Nanobody substitutions against an XRE-family antidote protein

The target is a bacterial plasmid maintenance system antidote protein of the XRE family. Its site spans helices and loops, offering a hydrophobic patch, exposed backbone and several charged side chains.

Target sequence: MTDKLPPIHPGEILREDFMLPLGLSSNALARAIGVTPARINEIVREKRGITAETALRLARFFGTEVDLWRNLQ

Starting nanobody (VHH), 119 residues: QVQLVESGGGLVQPGGSLRLSCAASGSLSSKAKVGWYRQAPGEQRESVASMISPSVTNYADSVKGRFTISRDNAKNTVALQMNSLKPEDTAVYYCHALEVIRDVPVQYWGQGTQVTVSS

All structures and outcomes here are model predictions, so experiments might show different effects on binding. Numbering runs sequentially along each chain and follows no antibody scheme.

At the start, the nanobody's CDR1 loop meets target F62, CDR2 lies against target D17 and F18, and CDR3 covers target L22 through S25 and F61. Its framework reaches target G63 and E65. Each step makes substitutions in the template, meaning the best nanobody so far.

Step 1. What does K33L + T57I do? K33 in CDR1 rests against target F62 and hydrogen bonds to its backbone, while T57 in CDR2 has no lasting contact.

Result: The modelled interface improves, and this design becomes the template. L33 lies against target L22 and F62, nanobody S50 now bonds to the F62 backbone, and I57 stays free of the target. Removing a charge beside hydrophobic residues may help, though neither substitution is tested alone.

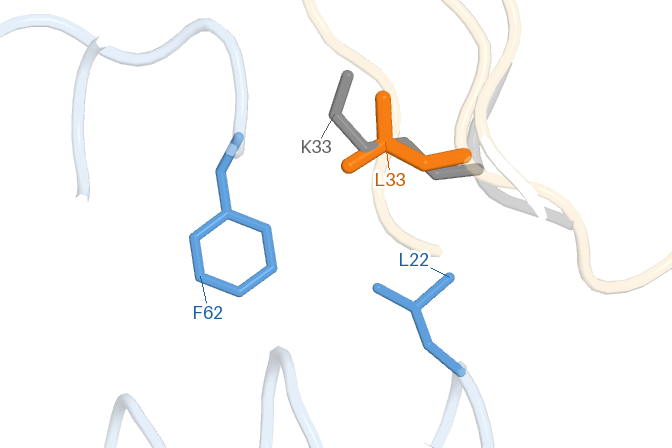
K33L beside target L22 and F62, with the old side chain gray, the new one orange and target residues blue. In every panel, a dashed line is a polar contact in that particular model; the text follows the consensus of the predictions, so the two can differ.

Step 2. How does S50N + Y59D fare in CDR2? S50 bonds to the backbone of target F62 and touches G63, while Y59 only grazes target E65.

Result: The pair is predicted to be harmful and is dropped. N50 bonds to the target G63 backbone instead. D59 still grazes target E65, so repulsion between the acids is one possible cause.

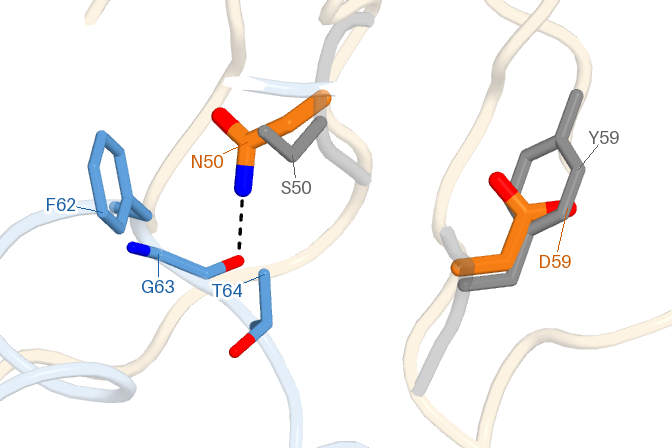
S50N + Y59D with target F62, G63 and T64.

Step 3. What follows from D103K + P105M in CDR3? D103 hydrogen bonds to target S25 and holds target R31 through a salt bridge and a backbone hydrogen bond. P105 rests on target F61.

Result: This is computed to be strongly unfavorable, and the model finds no reliable placement for the nanobody. Lysine facing target R31 would plausibly turn attraction into repulsion, although methionine may also contribute.

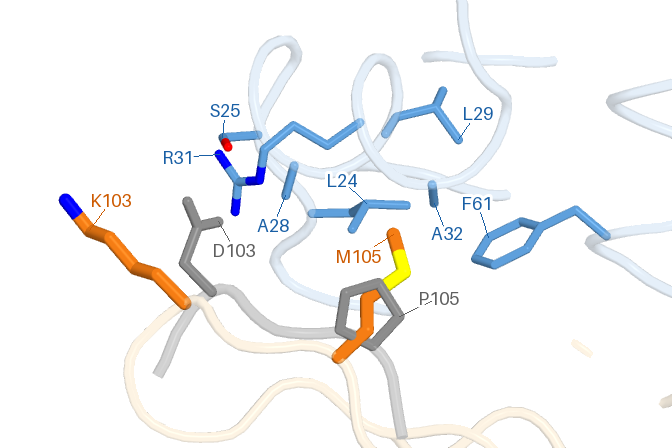
D103K + P105M near target L24, S25, R31 and F61.

Step 4. What about P105L alone, replacing the proline that lies against target F61?

Result: The modelled interface deteriorates. L105 reaches target L24 and A32 as well as F61, but nanobody S50 loses its bond to target F62, and nanobody N58 leaves target T64. Proline's rigid ring may maintain a loop shape that suits the wider interface.

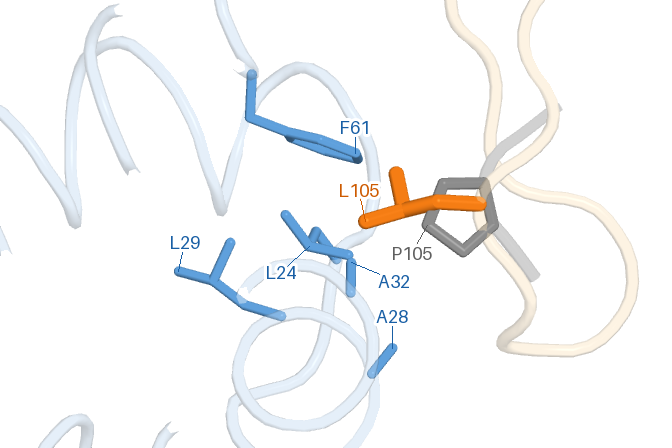
P105L among target L24, A32 and F61.

Step 5. How does L33R + V56L compare with the template? L33 touches target L22 and F62, and V56 in CDR2 touches target D17 and F18.

Result: It is predicted to be very harmful, leaving no dependable bound structure. A long, charged arginine probably suits the hydrophobic patch poorly, but its effect cannot be separated from that of V56L.

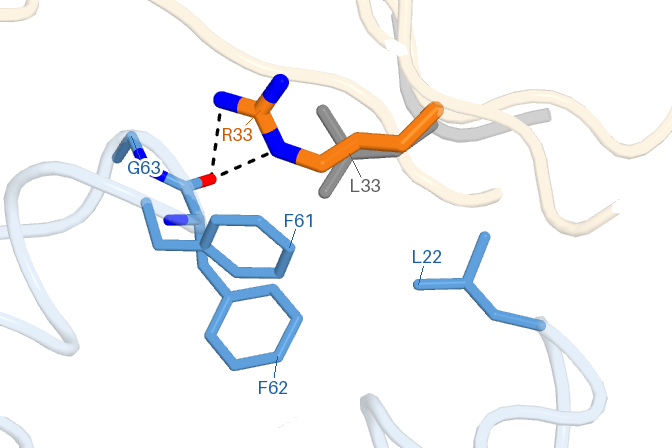
L33R with target L22, F61, F62 and G63.

Step 6. What happens with D103Y, at the aspartate that engages target S25 and R31?

Result: The modelled interface deteriorates sharply, and the nanobody's position becomes uncertain. This lone substitution shows that position 103 matters to the prediction, probably because a bulky, neutral ring cannot reproduce the aspartate's salt bridge and compact hydrogen bonding.

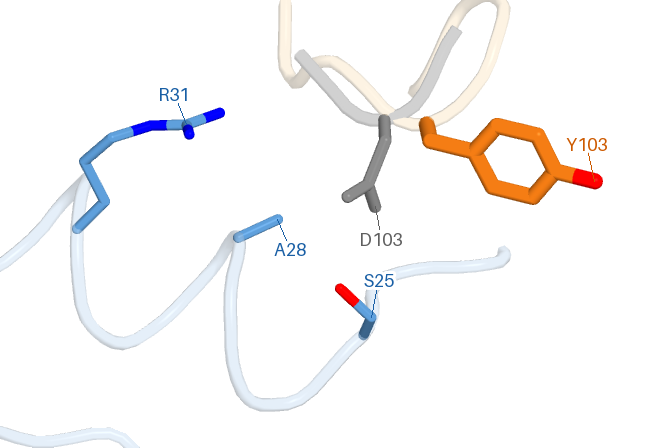
D103Y beside target S25, A28 and R31.

Step 7. What is the effect of I52L + L98I? I52 in CDR2 contacts target F18, and L98 in CDR3 contacts target F61.

Result: The pair is predicted to be harmless but offers no gain, so the template stands. L52 touches target F18, P21 and L22, and I98 keeps target F61. Nanobody S50 and D103 add bonds to the backbones of target G63 and S25, respectively. Similar hydrophobic side chains seem to serve equally well, despite the added contacts.

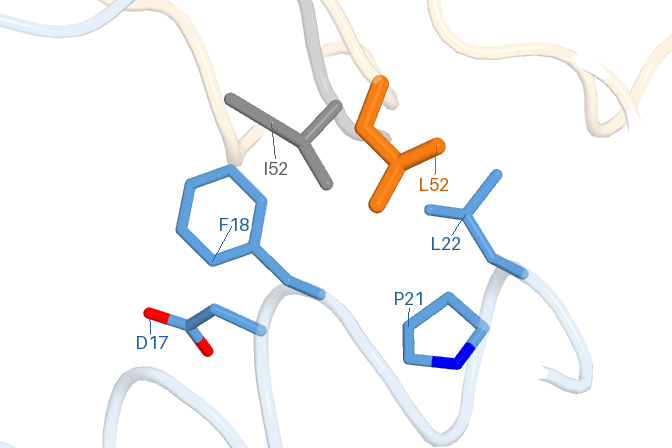
I52L with target D17, F18, P21 and L22.

Step 8. What does V56K do, where valine sits against target D17 and F18?

Result: The modelled interface is about as good as before, and valine stays. K56 forms a salt bridge with target D17 but leaves F18, while nanobody D103 adds a bond to the target S25 backbone. The charge pairing may merely offset lost packing.

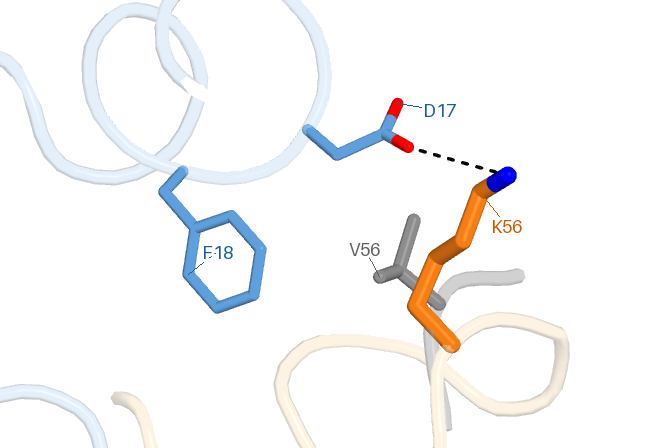
V56K next to target D17 and F18.

Step 9. How does L33R + D103E turn out? L33 meets target L22 and F62, while D103 bonds to target S25 and R31.

Result: The combination is computed to be highly unfavorable, with no trustworthy pose. Arginine at 33, shared with step 5, is again a suspect. Glutamate keeps the charge but adds length, and its own effect remains unknown.

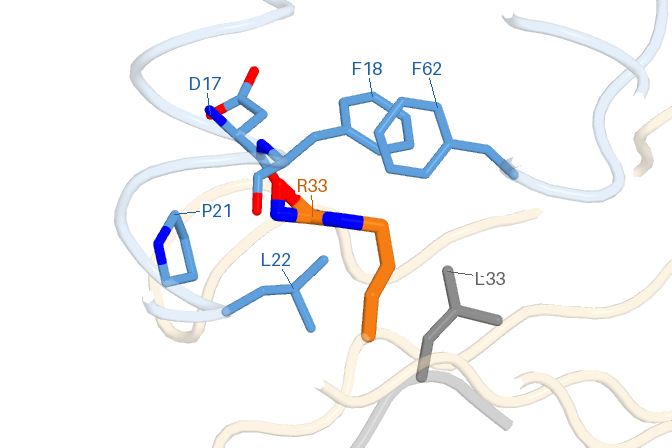
L33R amid target F18, P21, L22 and F62.

Step 10. What comes of Y59F, which removes the hydroxyl from a tyrosine that just brushes target E65?

Result: It is computed to be neutral and is not adopted. F59 makes the same marginal contact, suggesting that the hydroxyl contributes little.

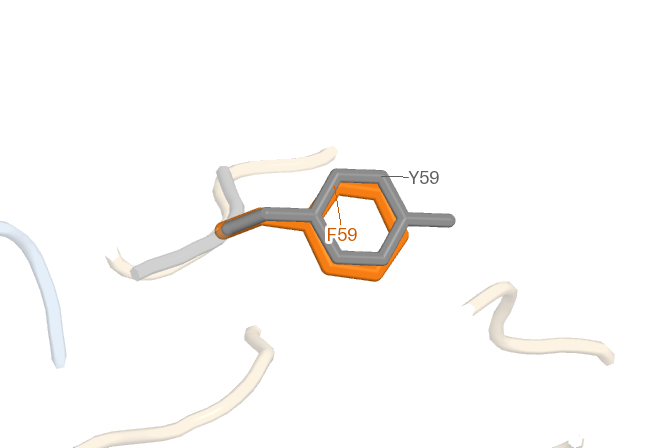
Y59F, with no target residue near enough to draw.

Step 11. What about V56T + D103I? V56 lies on target D17 and F18, and D103 pairs with target S25 and R31.

Result: These substitutions are predicted to be very harmful, and no convincing complex emerges. Isoleucine's side chain offers neither charge nor hydrogen bonds, so losing the aspartate is the likelier cause given step 6, although T56 may add to it.

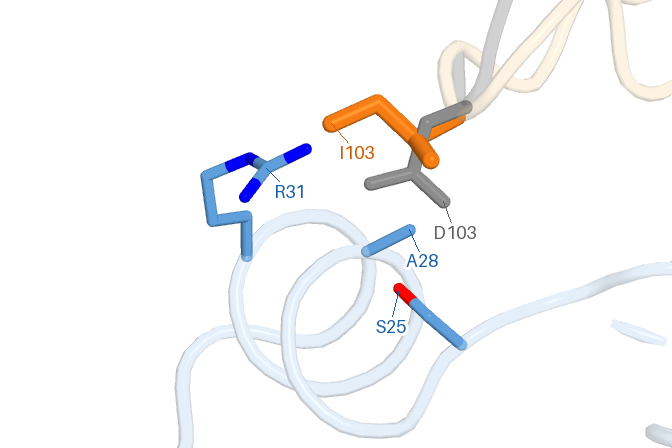
D103I overlaid on the template's pose, with target S25, A28 and R31.

Step 12. How does L33Q fare, putting an amide where leucine touches target L22 and F62?

Result: It is predicted to be harmless, without displacing the template. Q33 trades the leucine's packing for a hydrogen bond to the target F62 backbone. This position apparently accepts an uncharged polar side chain that finds a partner.

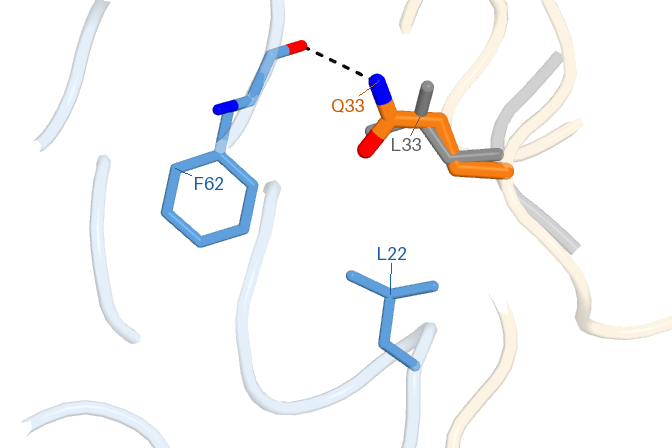
L33Q beside target L22 and F62.

Step 13. What does L33M + V56L bring? L33 contacts target L22 and F62, and V56 contacts target D17 and F18.

Result: The modelled interface deteriorates. M33 keeps only target F62, L56 keeps only target D17, and nanobody S50 loses its bond to the F62 backbone. Both replacements are hydrophobic but longer, which suggests a poorer fit at one or both positions.

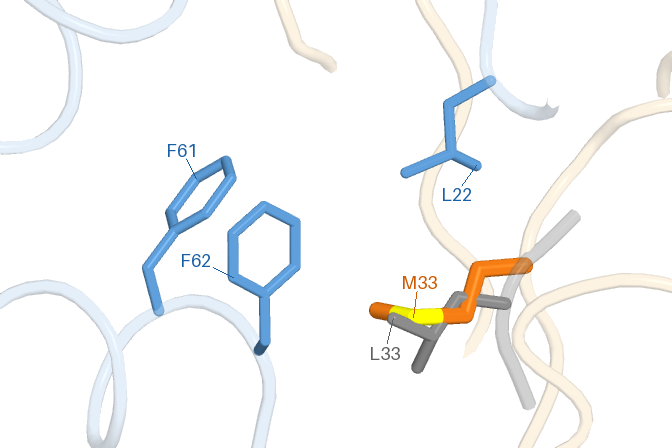
L33M with target L22, F61 and F62.

Step 14. What happens when Y59W enlarges the ring that skims target E65?

Result: The change is computed to be roughly neutral, and tyrosine stays. W59 still only skims target E65, so ring size seems unimportant here. Nanobody I52 gains target P21 and nanobody D103 bonds to the target S25 backbone, while nanobody S50 loses its bond to target F62.

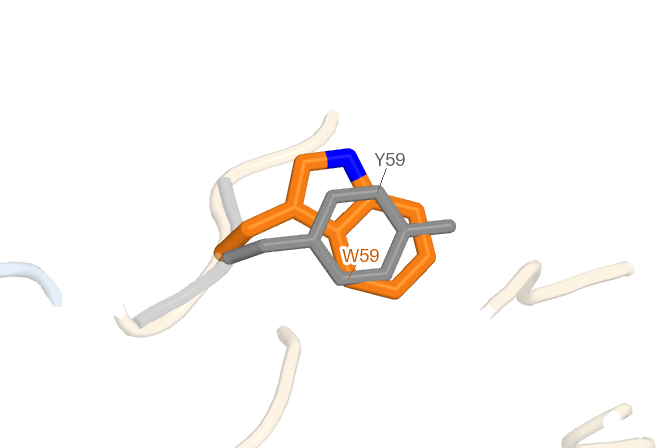
Y59W, with no target residue within drawing distance.

Step 15. What does S53N do at a CDR2 position with no persistent target contact?

Result: It is predicted to be helpful and joins the template. N53 only brushes target P21, but nanobody I52 now reaches target L22, and nanobody S50 moves its bond from the backbone of target F62 to that of G63. The direct contact explains little, so the benefit may come from CDR2 settling differently.

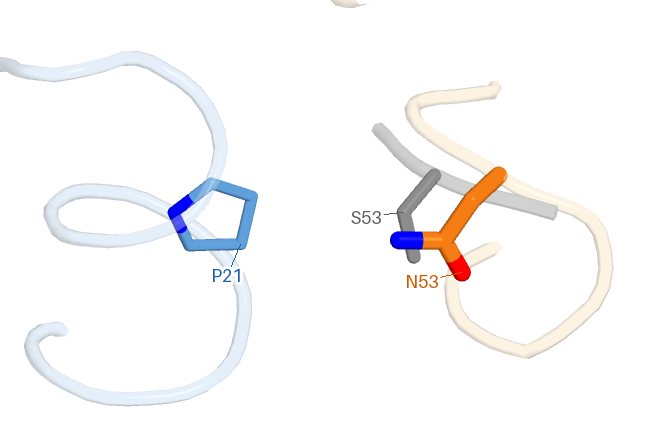
S53N near target P21.

Step 16. How does I52R fare, with isoleucine now resting on target F18 and L22?

Result: It is computed to be unfavorable. R52 touches target F18, P21 and L22 and bonds to the target D17 backbone. The cost of drawing a charge out of water onto this hydrophobic surface probably outweighs those additions.

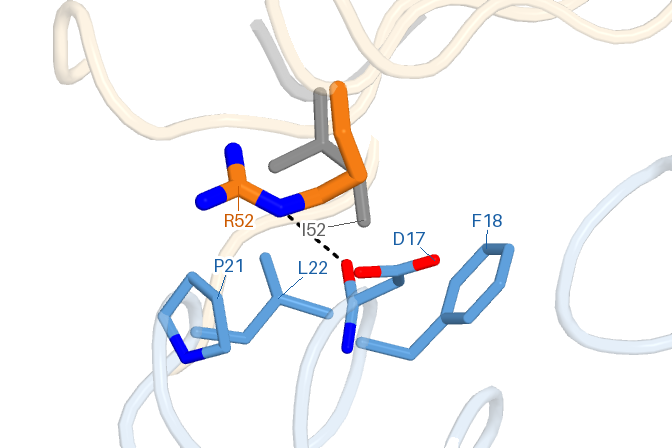
I52R among target D17, F18, P21 and L22.

Step 17. What is the effect of L98E, at the leucine lying against target F61?

Result: The modelled interface deteriorates greatly, although E98 still touches target F61. A carboxylate likely gives up water there without finding a polar partner, a price that leucine and isoleucine do not pay.

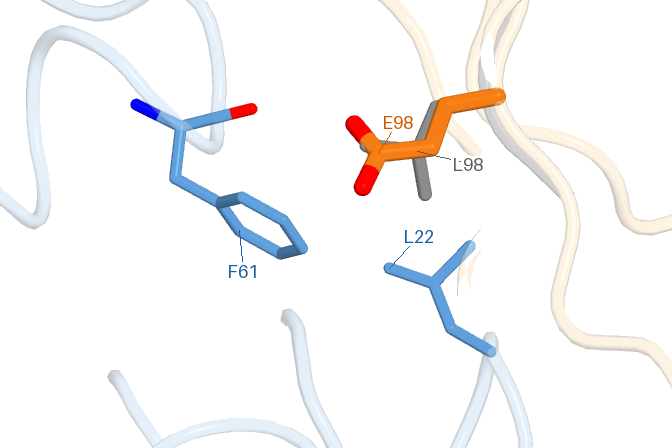
L98E with target L22 and F61.

Step 18. What follows from S50N + Q107E? S50 now bonds to the target G63 backbone, and Q107 in CDR3 grazes target F61.

Result: The pair is computed to be favorable and is carried forward. N50 bonds to the backbones of both target F62 and G63, while E107 has no stable contact. The bridging amide is a plausible cause, but it is not isolated. S50N also appears in the unfavorable step 2, so the accompanying substitution or the template seems to matter.

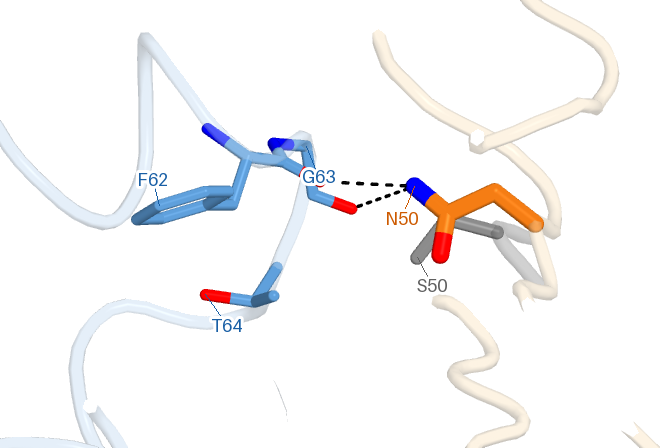
S50N alongside target F62, G63 and T64.

Step 19. How does L33V + N53H compare? In this template L33 touches target F62, and N53 lightly meets target P21.

Result: It is predicted to be very harmful. V33 touches target L22 instead of F62, and H53 settles against target P21. Nanobody I52, V56 and V100 lose target L22, F18 and G23, respectively. The shorter valine, the larger histidine or both may shift the loops out of position.

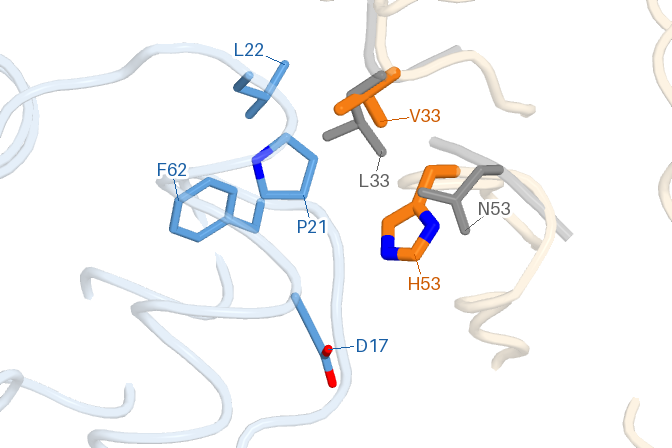
L33V + N53H with target D17, P21, L22 and F62.

The best design overall comes from step 18 and carries K33L + S50N + S53N + T57I + Q107E. It is computed to be far more favorable than the start, and its interface is modelled with confidence.

Final sequence: QVQLVESGGGLVQPGGSLRLSCAASGSLSSKALVGWYRQAPGEQRESVANMINPSVINYADSVKGRFTISRDNAKNTVALQMNSLKPEDTAVYYCHALEVIRDVPVEYWGQGTQVTVSS

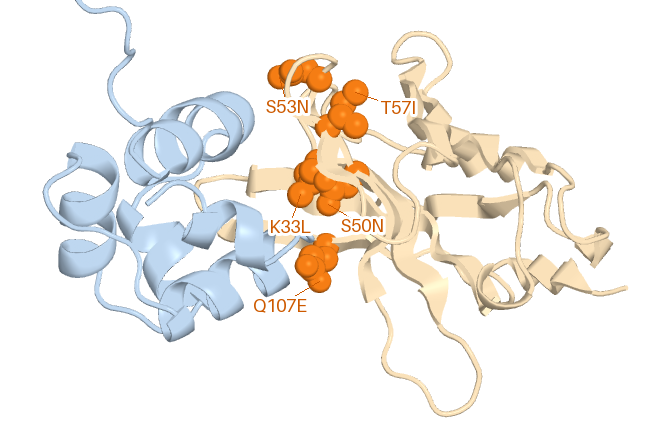
The final complex, with the target pale blue, the nanobody pale orange and side chains that differ from the start as orange spheres.

The predictions favor a binder that covers the target's hydrophobic patch with well-fitted nonpolar side chains. Nanobody I52 lies on target F18 and L22, V56 on target D17 and F18, V100 on target L22 through L24, and L98 and P105 on target F61. At nanobody position 33, beside target F62, leucine and glutamine serve about equally.

Around that patch, the predictions favor specific polar partners. The clearest is nanobody D103, facing target S25 and R31, since every variant that replaces it fares far worse. The best design also uses its S47 and N50 to bond to the target backbone at F62 and G63, and has asparagine at 53 near target P21. Nanobody position 59 accepts each aromatic ring tried.

The predictions argue against arginine at nanobody position 52, glutamate at 98, tyrosine at 103 and leucine at 105. Arginine, methionine or valine at 33, histidine at 53, leucine at 56 and aspartate at 59 are also suspect, though each appears only in a pair. Extra contacts alone are a poor guide to predicted binding when they bring charge onto the patch or cost interactions elsewhere.